Nanobody variants against bacterial holo-[acyl-carrier-protein] synthase

Target, holo-[acyl-carrier-protein] synthase: MITGSGIDIVEIKRLQQAIERWGDAFLKKVFTDKELAYSQGKRYPLQHLAARFAAKEAVFKAFGTNPKLNFKDIEISNDSYGRPYCSIKENMSPILLSMSHSHEYAVASAIIQEKKR

Starting nanobody, numbered sequentially along the chain: DVQLVESGGGLVQPGGSLRLSCAASGRTSSLGAMGWFRQAPGKEREFIGAIRVSDGSTYYALSEKGRFTISRDNSKNTLYLQMNSLRPEDTAVYYCAAQGLGLVYEPEFYEYWGQGTLVTVSS

Predicted structure:
């Protein structure tokens, strides 16, 4: 059973502007070290950061109003097949994640399912 | 640049309601989020919540049983805070803020701020 869903779109230029304005303070507040390292290893690091930002927003929205989460608590990774997934400390609910981007935008969707037993 | 002007503050009795408005002007097309903060005397500024401009989704950090509702009129670039069931503890200066990107928890990432409007809840 689906218990929540969220979708988000991020204009990559706006993320770039935030990074330019607040630098490391912004990056370290929003992204984990693993996410930063992954993106810096890519040809287009900003597109990968924007996709992760959109994914965090989508997950945040899927939990609804007033979640007890910070953006950094939602870690976005890729499996061995390149598929995105998220990890949240102490979360037992499966989260289905999908992401895409163009030159200008990144988009993500998240679906939260009932816990498996 | 973006300018934000709050209005609608004033004196209200406990249990009453008040709607605050925030008019945005200037380069408003660059905004990604708008939000409300408040600061009571002798306390740190508190984040109430925000709305994303692009899709109208809302986030509430300081939400007590849904007494406060954030909304936006896209045609007028106006942000609203509807406050119901007001209590003396809600007495504060209320601020409108905006940013180009939708980080909702941290006041340090909001770029534009209004001057604030005082809300006093007292008998």
């Amino acid at each position: 059973m689906i218990t929540g869903s969220g979708i988000d779109i991020v204009e990559i230029k706006r993320l770039q502007q935030a990074i330019e304005r607040w630098g490391d303070a912004f990056l370290k507040k929003v992204f984990t070290d693993k996410e930063l390292a992954y993106s810096q290893g890519k040809r287009y690091p900003l597109q990968h950061l924007a996709a992760r930002f959109a994914a965090k927003e989508a997950v945040f929205k899927a939990f609804g109003t007033n979640p007890k989460l910070n953006f950094k608590d939602i870690e976005i990774s890729n499996d061995s097949y390149g598929r995105p997934y998220c990890s949240i400390k102490e979360n037992m609910s499966p989260i289905l994640l999908s992401m895409s981007h163009s030159h200008e935008y990144a988009v993500a969707s998240a679906i939260i399912q009932e816990k498996k037993r | 640049d973006v300018q934000l002007v709050e209005s609608g503050g004033g004196l209200v009795q406990p249990g009453g309601s008040l709607r605050l408005s925030c008019a945005a002007s200037g380069r408003t097309s660059s905004l990604g989020a708008m939000g409300w903060f408040r600061q009571a005397p002798g306390k740190e500024r508190e984040f109430i919540g925000a709305i994303r401009v692009s899709d109208g989704s809302t986030y509430y950090a300081l939400s007590e049983k849904g007494r406060f509702t954030i909304s936006r009129d896209n045609s007028k670039n106006t942000l609203y805070l509807q406050m119901n069931s007001l209590r003396p503890e809600d007495t504060a200066v209320y601020y409108c803020a905006a940013q180009g990107l939708g980080l909702v928890y941290e006041p340090e990432f909001y770029e534009y701020w209004g001057q604030g409007t005082l809300v006093t809840v007292s008998s």

All structures and outcomes here were computational predictions, and none was checked by experiment.

The first variant changed the binder's glutamate 108 to methionine and phenylalanine 109 to valine, both in CDR3. Glu108 had grazed target Trp22, while Phe109 had rested against target Trp22, Phe26 and Lys29. Predicted binding under these changes was impaired, so the starting design remained the reference, the best design so far. The variant could not be placed reliably on the target. Valine was possibly too small to cover that aromatic patch.

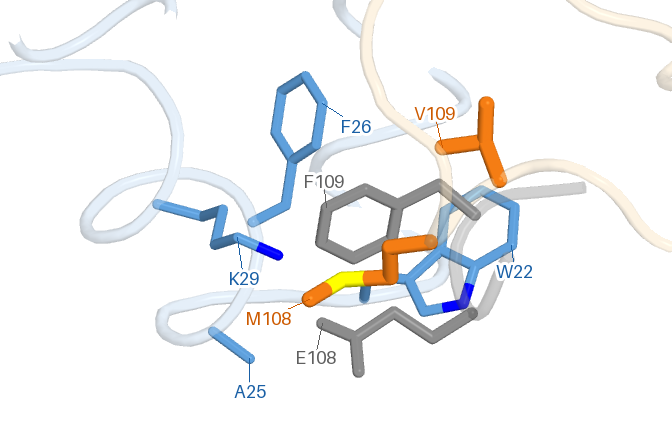
Phenylalanine 109 to valine and glutamate 108 to methionine near target Trp22, Phe26 and Lys29, with old side chains gray, new ones orange and target residues blue. The close-ups each come from a single predicted structure, whose polar contacts are dashed; only those that persist from model to model count as bonds in the text.

The next variant changed glutamate 106 and phenylalanine 109 to leucine. Glu106, also in CDR3, had formed a salt bridge with target Lys29. The bottom line was poorer predicted binding, and the pair was dropped. The new contacts were uncertain, but leucine could supply neither the charge nor the flat ring, and either loss may have mattered.

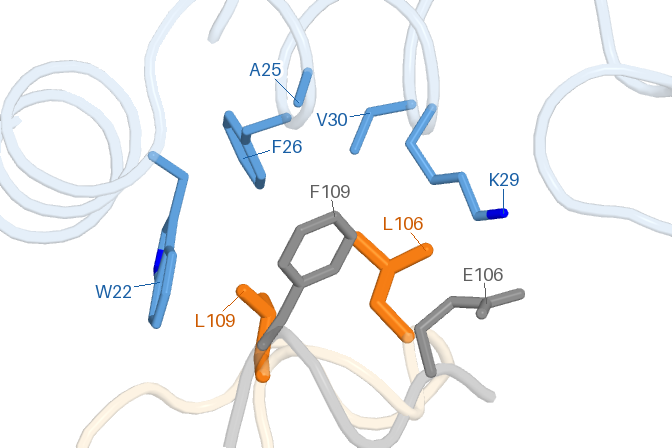
Phenylalanine 109 and glutamate 106 to leucine, near target Trp22, Phe26 and Lys29.

Leucine 101 to methionine was paired with phenylalanine 109 to isoleucine. Leu101 of CDR3 had nestled among target Arg14, Leu15, Ala18, Phe26 and Phe53, beside the patch under binder Phe109. With both in place, the binder was predicted to bind far more loosely, and the reference stood. No dependable pose emerged. Both replacements were hydrophobic, which suggested that shape mattered too.

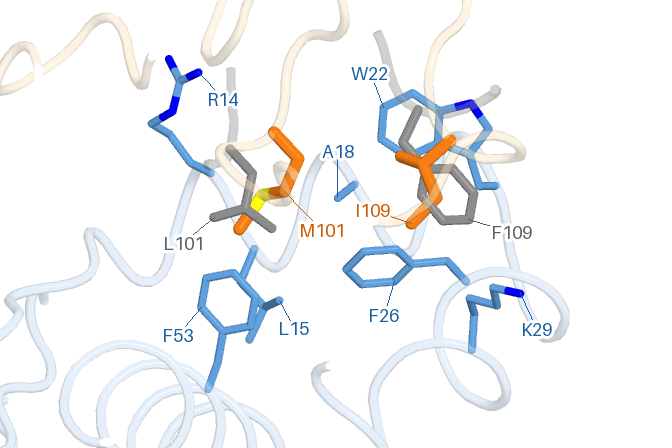
Leucine 101 to methionine and phenylalanine 109 to isoleucine, near target Leu15, Trp22, Phe26 and Phe53.

Serine 30 to glutamine in CDR1 came with tyrosine 59 to leucine in CDR2. Ser30 had only brushed target Arg14, and Tyr59 had no consistent partner. Modelled binding under this pair was impaired, and neither change was kept. The variant's placement was unresolved, and the sparse original contacts did not explain the loss.

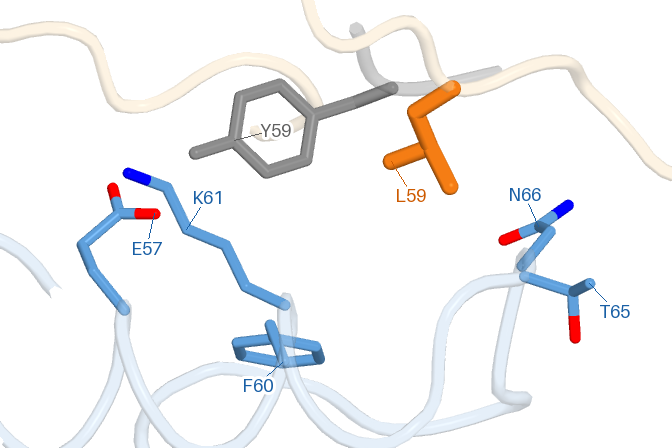
Tyrosine 59 to leucine, near target Phe60, Lys61 and Asn66.

Within CDR3, glycine 100 went to arginine, tyrosine 105 to phenylalanine and glutamate 106 to aspartate. Gly100 had skimmed target Arg14, Tyr105 had leaned on target Phe60, and Glu106 had paired with target Lys29. The net prediction was poorer binding, so the variant was set aside. It had no trustworthy pose. Arginine may have been repelled by Arg14, or the shorter aspartate may have reached Lys29 less well.

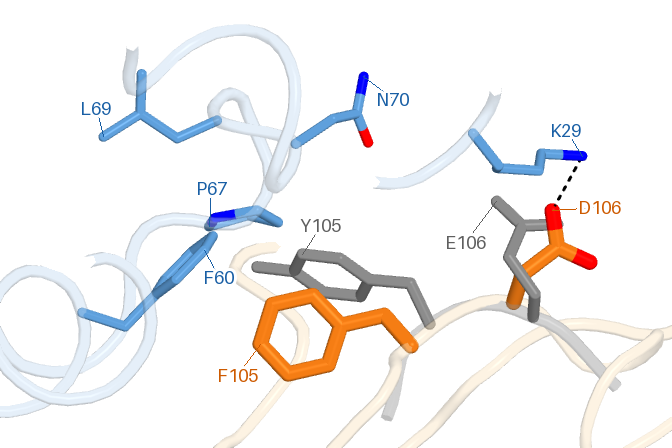
Tyrosine 105 to phenylalanine and glutamate 106 to aspartate, near target Lys29, Phe60 and Asn70.

Another CDR3 variant took glycine 102 to arginine, leucine 103 to isoleucine and glutamate 108 to alanine. Leu103 had sat among target Phe26, Val30, Phe53 and Phe71, while Gly102 and Glu108 had lightly met target Glu57 and Trp22, respectively. So altered, the binder was expected to hold the target much more loosely and was discarded. Its contacts could not be assigned. A bulky arginine or a differently branched isoleucine could have disturbed the loop's fit against that hydrophobic cluster.

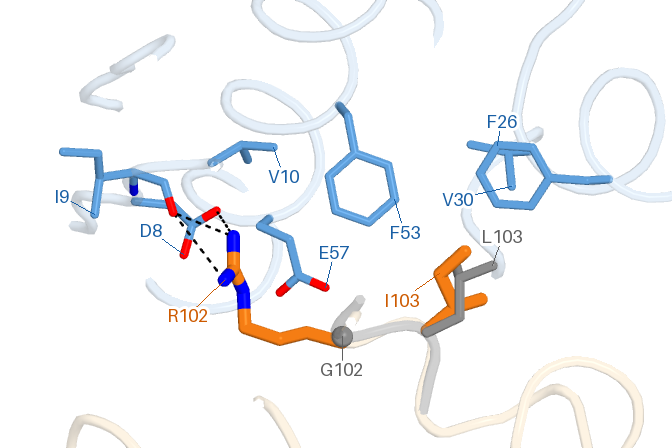
Leucine 103 to isoleucine and glycine 102 to arginine, near target Phe26, Val30, Phe53 and Glu57.

Serine 57 to alanine in CDR2 accompanied glutamate 106 to serine. Ser57 had made no lasting contact, whereas Glu106 had held the salt bridge to target Lys29. Computed binding under these changes was severely impaired, leaving the reference unchanged. No reliable arrangement was found. Loss of the charge pair seemed the likelier cause, though it was not tested alone.

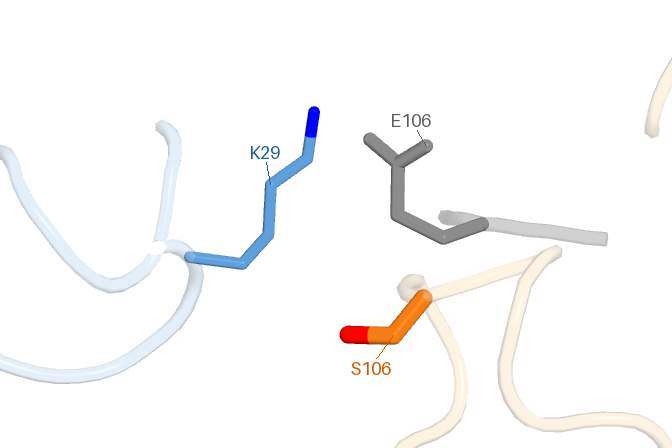
Glutamate 106 to serine beside target Lys29, with the variant laid onto the reference pose.

Glutamate 106 to tryptophan was combined with glutamate 111 to phenylalanine. These CDR3 acids had met target Lys29 and target Arg21 and Trp22, respectively. The upshot was far poorer predicted binding, and both glutamates stayed. The pose was uncertain, but replacing acids with large neutral rings plausibly spoiled the match to a positively charged stretch of the target.

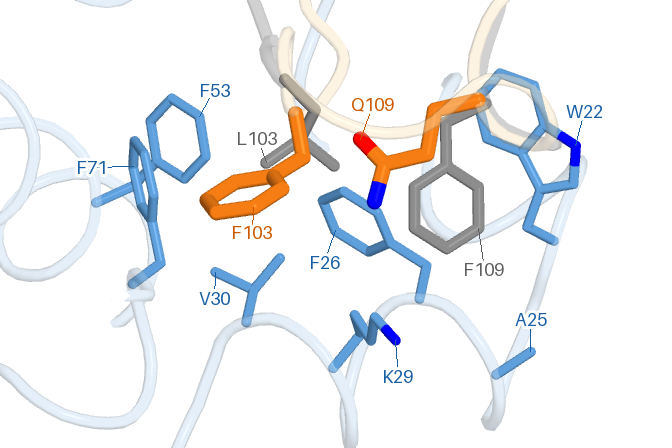
Glutamate 106 to tryptophan near target Lys29, Val30 and Phe71, overlaid on the reference pose.

Leucine 103 to phenylalanine was tried with phenylalanine 109 to glutamine. Leu103 had occupied the target's cluster around Val30 and Phe71, and Phe109 had covered target Trp22, Phe26 and Lys29. Carrying these changes, the binder was predicted to bind far more weakly and was not retained. It found no settled placement. The ring may have crowded the first site, while polar glutamine probably suited the second poorly.

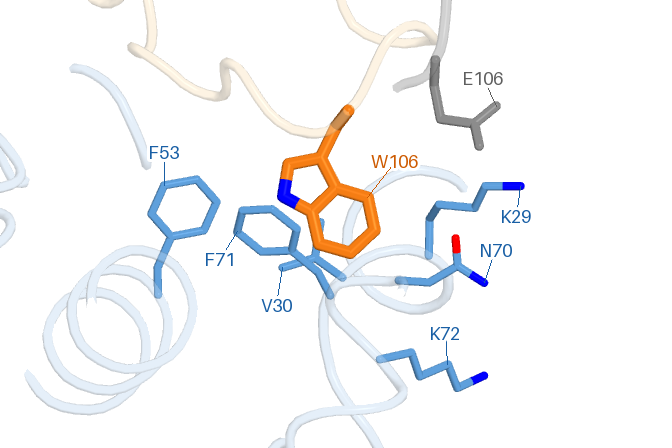
Leucine 103 to phenylalanine and phenylalanine 109 to glutamine near target Trp22, Phe26 and Phe71, overlaid on the reference pose.

Leucine 31 to tryptophan in CDR1 came with glycine 100 to alanine in CDR3. Both old residues had made only glancing contact with target Arg14. Predicted binding under this pair was impaired, and the reference held. Without a dependable structure the cause was unclear, though added bulk or lost glycine flexibility were possibilities.

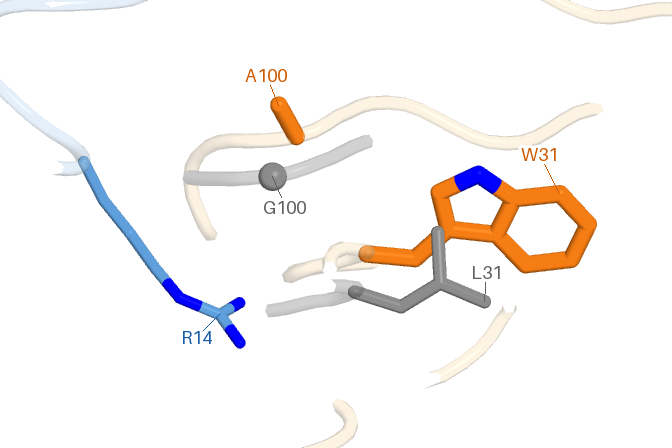
Glycine 100 to alanine and leucine 31 to tryptophan, beside target Arg14.

Tyrosine 59 to methionine was paired with glutamate 108 to phenylalanine. Tyr59 had lacked a regular partner, and Glu108 had just reached target Trp22. The bottom line was greatly improved predicted binding, and this variant became the reference. Met59 lay against target Phe60 and Phe108 against Trp22. Binder Tyr105 gained a hydrogen bond to the backbone of target Phe71, although Leu101 lost target Phe26 and Leu103 lost target Phe53. Better burial of the target's aromatic rings probably helped, but neither change could be credited alone.

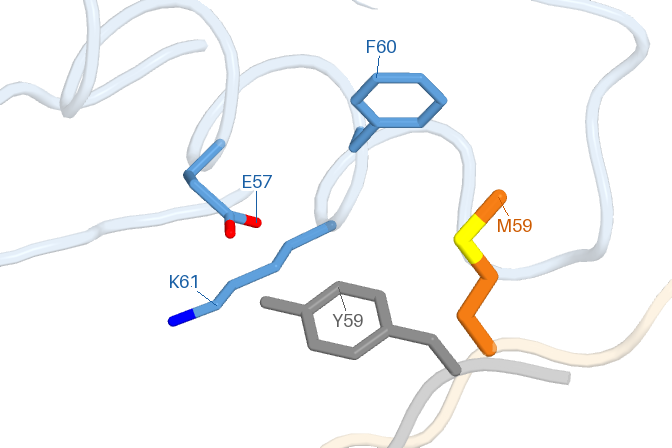
Tyrosine 59 to methionine, near target Glu57, Phe60 and Lys61.

From that reference, aspartate 55 went to asparagine and phenylalanine 108 back to glutamate. Asp55 of CDR2 had formed a salt bridge with target Lys61, and Phe108 had rested on target Trp22. With these changes made, the binder was expected to bind more loosely, so they were dropped. Glu108 paired with target Lys29, but Asn55 had no stable contact. Binder Ser29 and Leu31 lost backbone hydrogen bonds to target Arg14, and binder Arg52 no longer lay against Lys61. The new salt bridge apparently did not offset these losses.

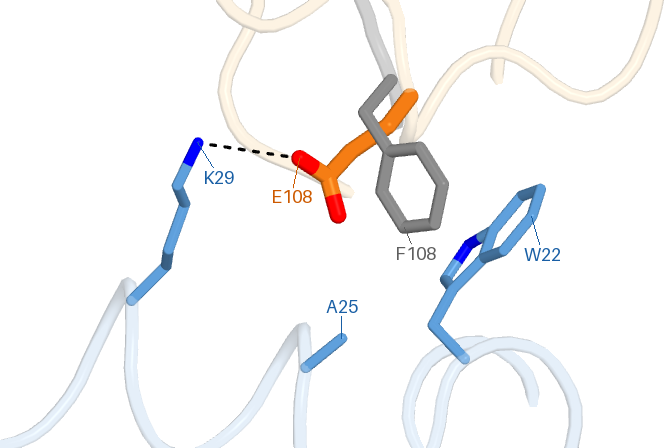
Phenylalanine 108 to glutamate, near target Trp22, Ala25 and Lys29.

In CDR3, leucine 101 went to tyrosine, tyrosine 105 to leucine and phenylalanine 109 to isoleucine. Leu101 had contacted target Arg14, Leu15 and Phe53, Tyr105 had bonded to the backbone of target Phe71, and Phe109 had covered target Trp22, Ala25, Phe26 and Lys29. Modelled binding under this set was greatly impaired, and none was kept. No credible pose remained. Leucine could not make the side-chain hydrogen bond, and the other changes probably upset close hydrophobic fits.

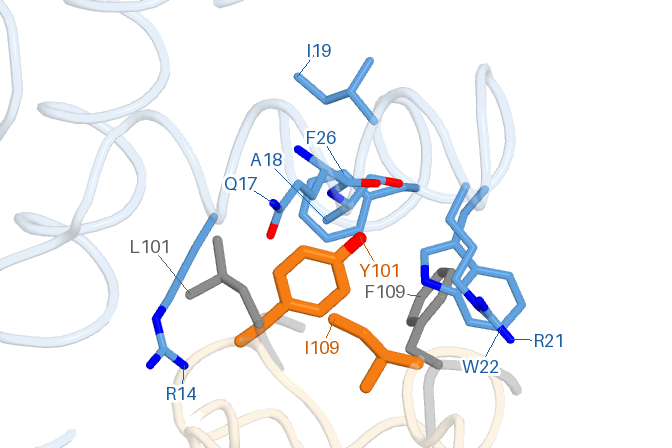
Leucine 101 to tyrosine and phenylalanine 109 to isoleucine near target Arg14, Ala18, Trp22 and Phe26, overlaid on the reference pose.

Arginine 52 and serine 57 in CDR2 both went to tyrosine, together with phenylalanine 108 to glutamate. Arg52 had formed a salt bridge with target Glu57 while pressing against the like-charged target Lys61. Ser57 had grazed Lys61, and Phe108 had lain on target Trp22. Thus changed, the binder was predicted to bind more tightly and became the reference. Tyr52 rested against Glu57 and hydrogen-bonded to it. Tyr57 hydrogen-bonded to the backbone of target Phe60 and Gly64 and lay along target Lys61, Gly64 and Thr65, while Glu108 paired with target Lys29. Relief of charge repulsion and the added contacts may both have contributed.

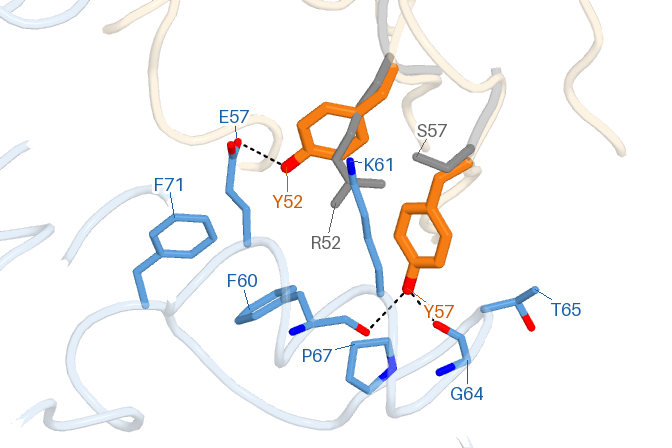
Arginine 52 and serine 57 to tyrosine, near target Glu57, Phe60, Lys61 and Gly64.

Tyrosine 52 then went to arginine, alongside glutamate 111 to aspartate. Tyr52 had bonded to target Glu57, and Glu111 had lain against target Arg21 and Trp22. The net result was far poorer computed binding, and the reference stood. Arg52 made salt bridges with target Asp8 and Glu57, as did Asp111 with Arg21. However, Arg52 again sat near target Lys61, and binder Asp55 approached the like-charged Asp8. Binder Tyr57 lost its bond to target Phe60, and Leu103 shifted from target Lys29 and Val30 to Phe26 and Phe53. Repulsion and altered packing seemingly outweighed the added salt bridges.

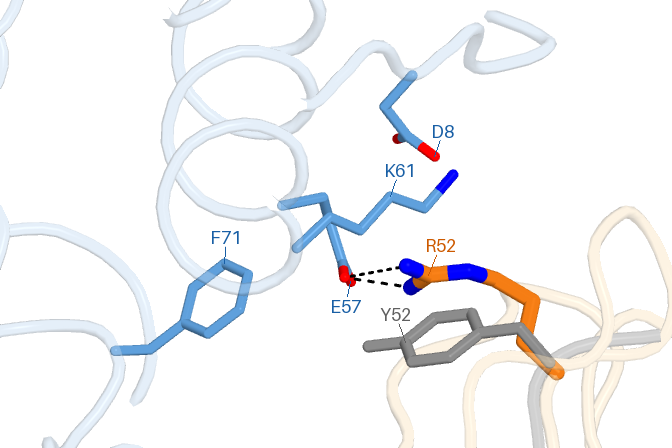
Tyrosine 52 to arginine, near target Asp8, Glu57 and Lys61.

Methionine 59 to threonine was combined with glutamate 108 to methionine. Met59 had leaned on target Phe60, and Glu108 had paired with target Lys29. Predicted binding under these changes was sharply impaired, and both were discarded. Thr59 only brushed target Asn66, and Met108 skimmed target Trp22 and Ala25. Binder Glu111 gained a salt bridge to target Arg21, but Tyr57 lost its bond to Phe60, and Leu103 and Tyr105 drew away from target Lys29 and Asn70, respectively. Trading firm contacts for marginal ones probably loosened both loops.

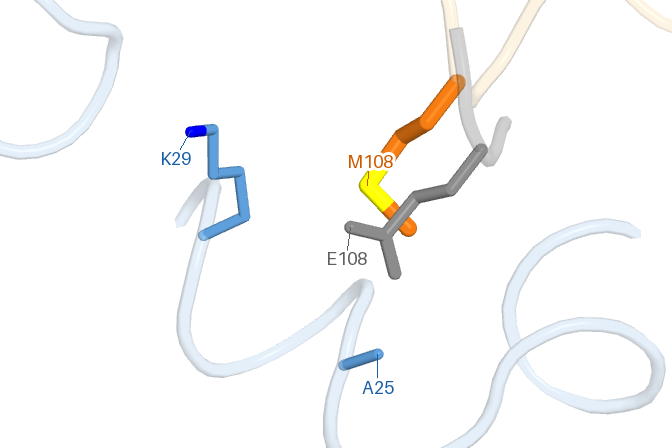
Glutamate 108 to methionine, near target Ala25 and Lys29.

Serine 30 to glycine came with aspartate 55 to tyrosine. Ser30 had lightly met target Arg14, and Asp55 had held the salt bridge to target Lys61. The bottom line was much poorer predicted binding, and the reference was kept. Gly30 still grazed Arg14, while Tyr55 made only faint contact with target Asp8, Ile9 and Lys61. Binder Tyr57 lost its bond to target Phe60, and Tyr105 left target Asn70. As with asparagine at position 55, the missing negative charge was a likely cause.

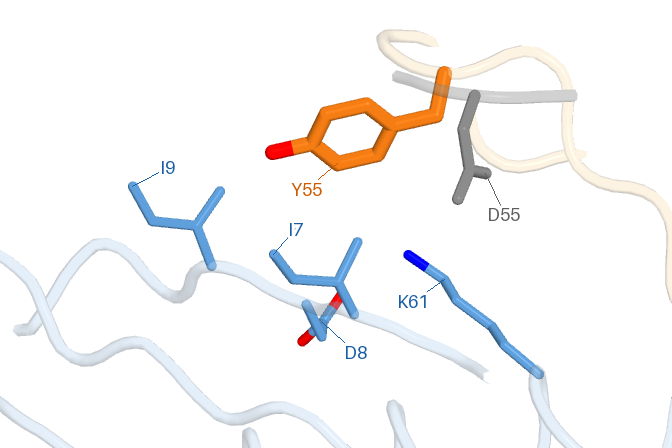
Aspartate 55 to tyrosine, near target Asp8, Ile9 and Lys61.

The best design overall carried arginine 52 to tyrosine, serine 57 to tyrosine and tyrosine 59 to methionine, with position 108 back at its original glutamate. It was predicted to bind far better than the start, and its modelled interface was moderately confident.

Final nanobody: DVQLVESGGGLVQPGGSLRLSCAASGRTSSLGAMGWFRQAPGKEREFIGAIYVSDGYTMYALSEKGRFTISRDNSKNTLYLQMNSLRPEDTAVYYCAAQGLGLVYEPEFYEYWGQGTLVTVSS

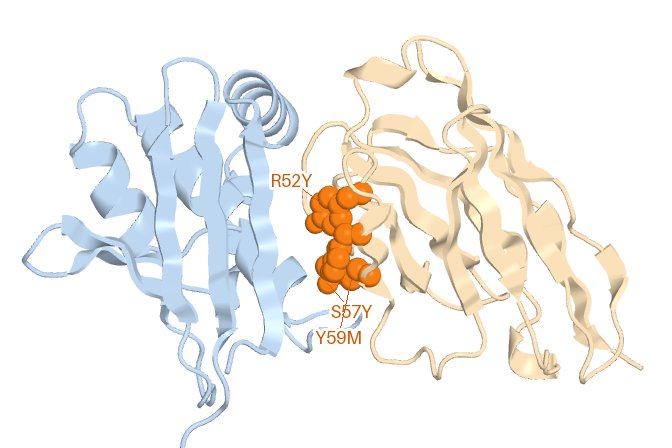
The whole final complex, with the target pale blue, the binder pale orange and side chains that differ from the start as orange spheres.

The predictions favored a CDR3 that fitted the target's hydrophobic helical surface: Leu101 against target Leu15, Phe26 and Phe53, Leu103 against target Val30 and Phe71, and aromatic Phe109 against target Trp22 and Phe26. Around this core they favored Tyr105 bonding to the target backbone, glutamates at 106 and 108 facing target Lys29, and Glu111 beside target Arg21 and Trp22. Phenylalanine at 108 also featured in an improved variant. In CDR2 they favored hydrogen-bonding tyrosines at 52 and 57, an acid at 55 for target Lys61, and methionine at 59 against target Phe60.

They disfavored reshaping binder residues 101, 103 or 109, even with similar hydrophobic side chains, as well as enlarging the glycines at 100 and 102, replacing the acids at 55, 106 or 111, and returning arginine to 52 beside target Lys61. Because every variant combined changes, each preference for a single position remained an inference.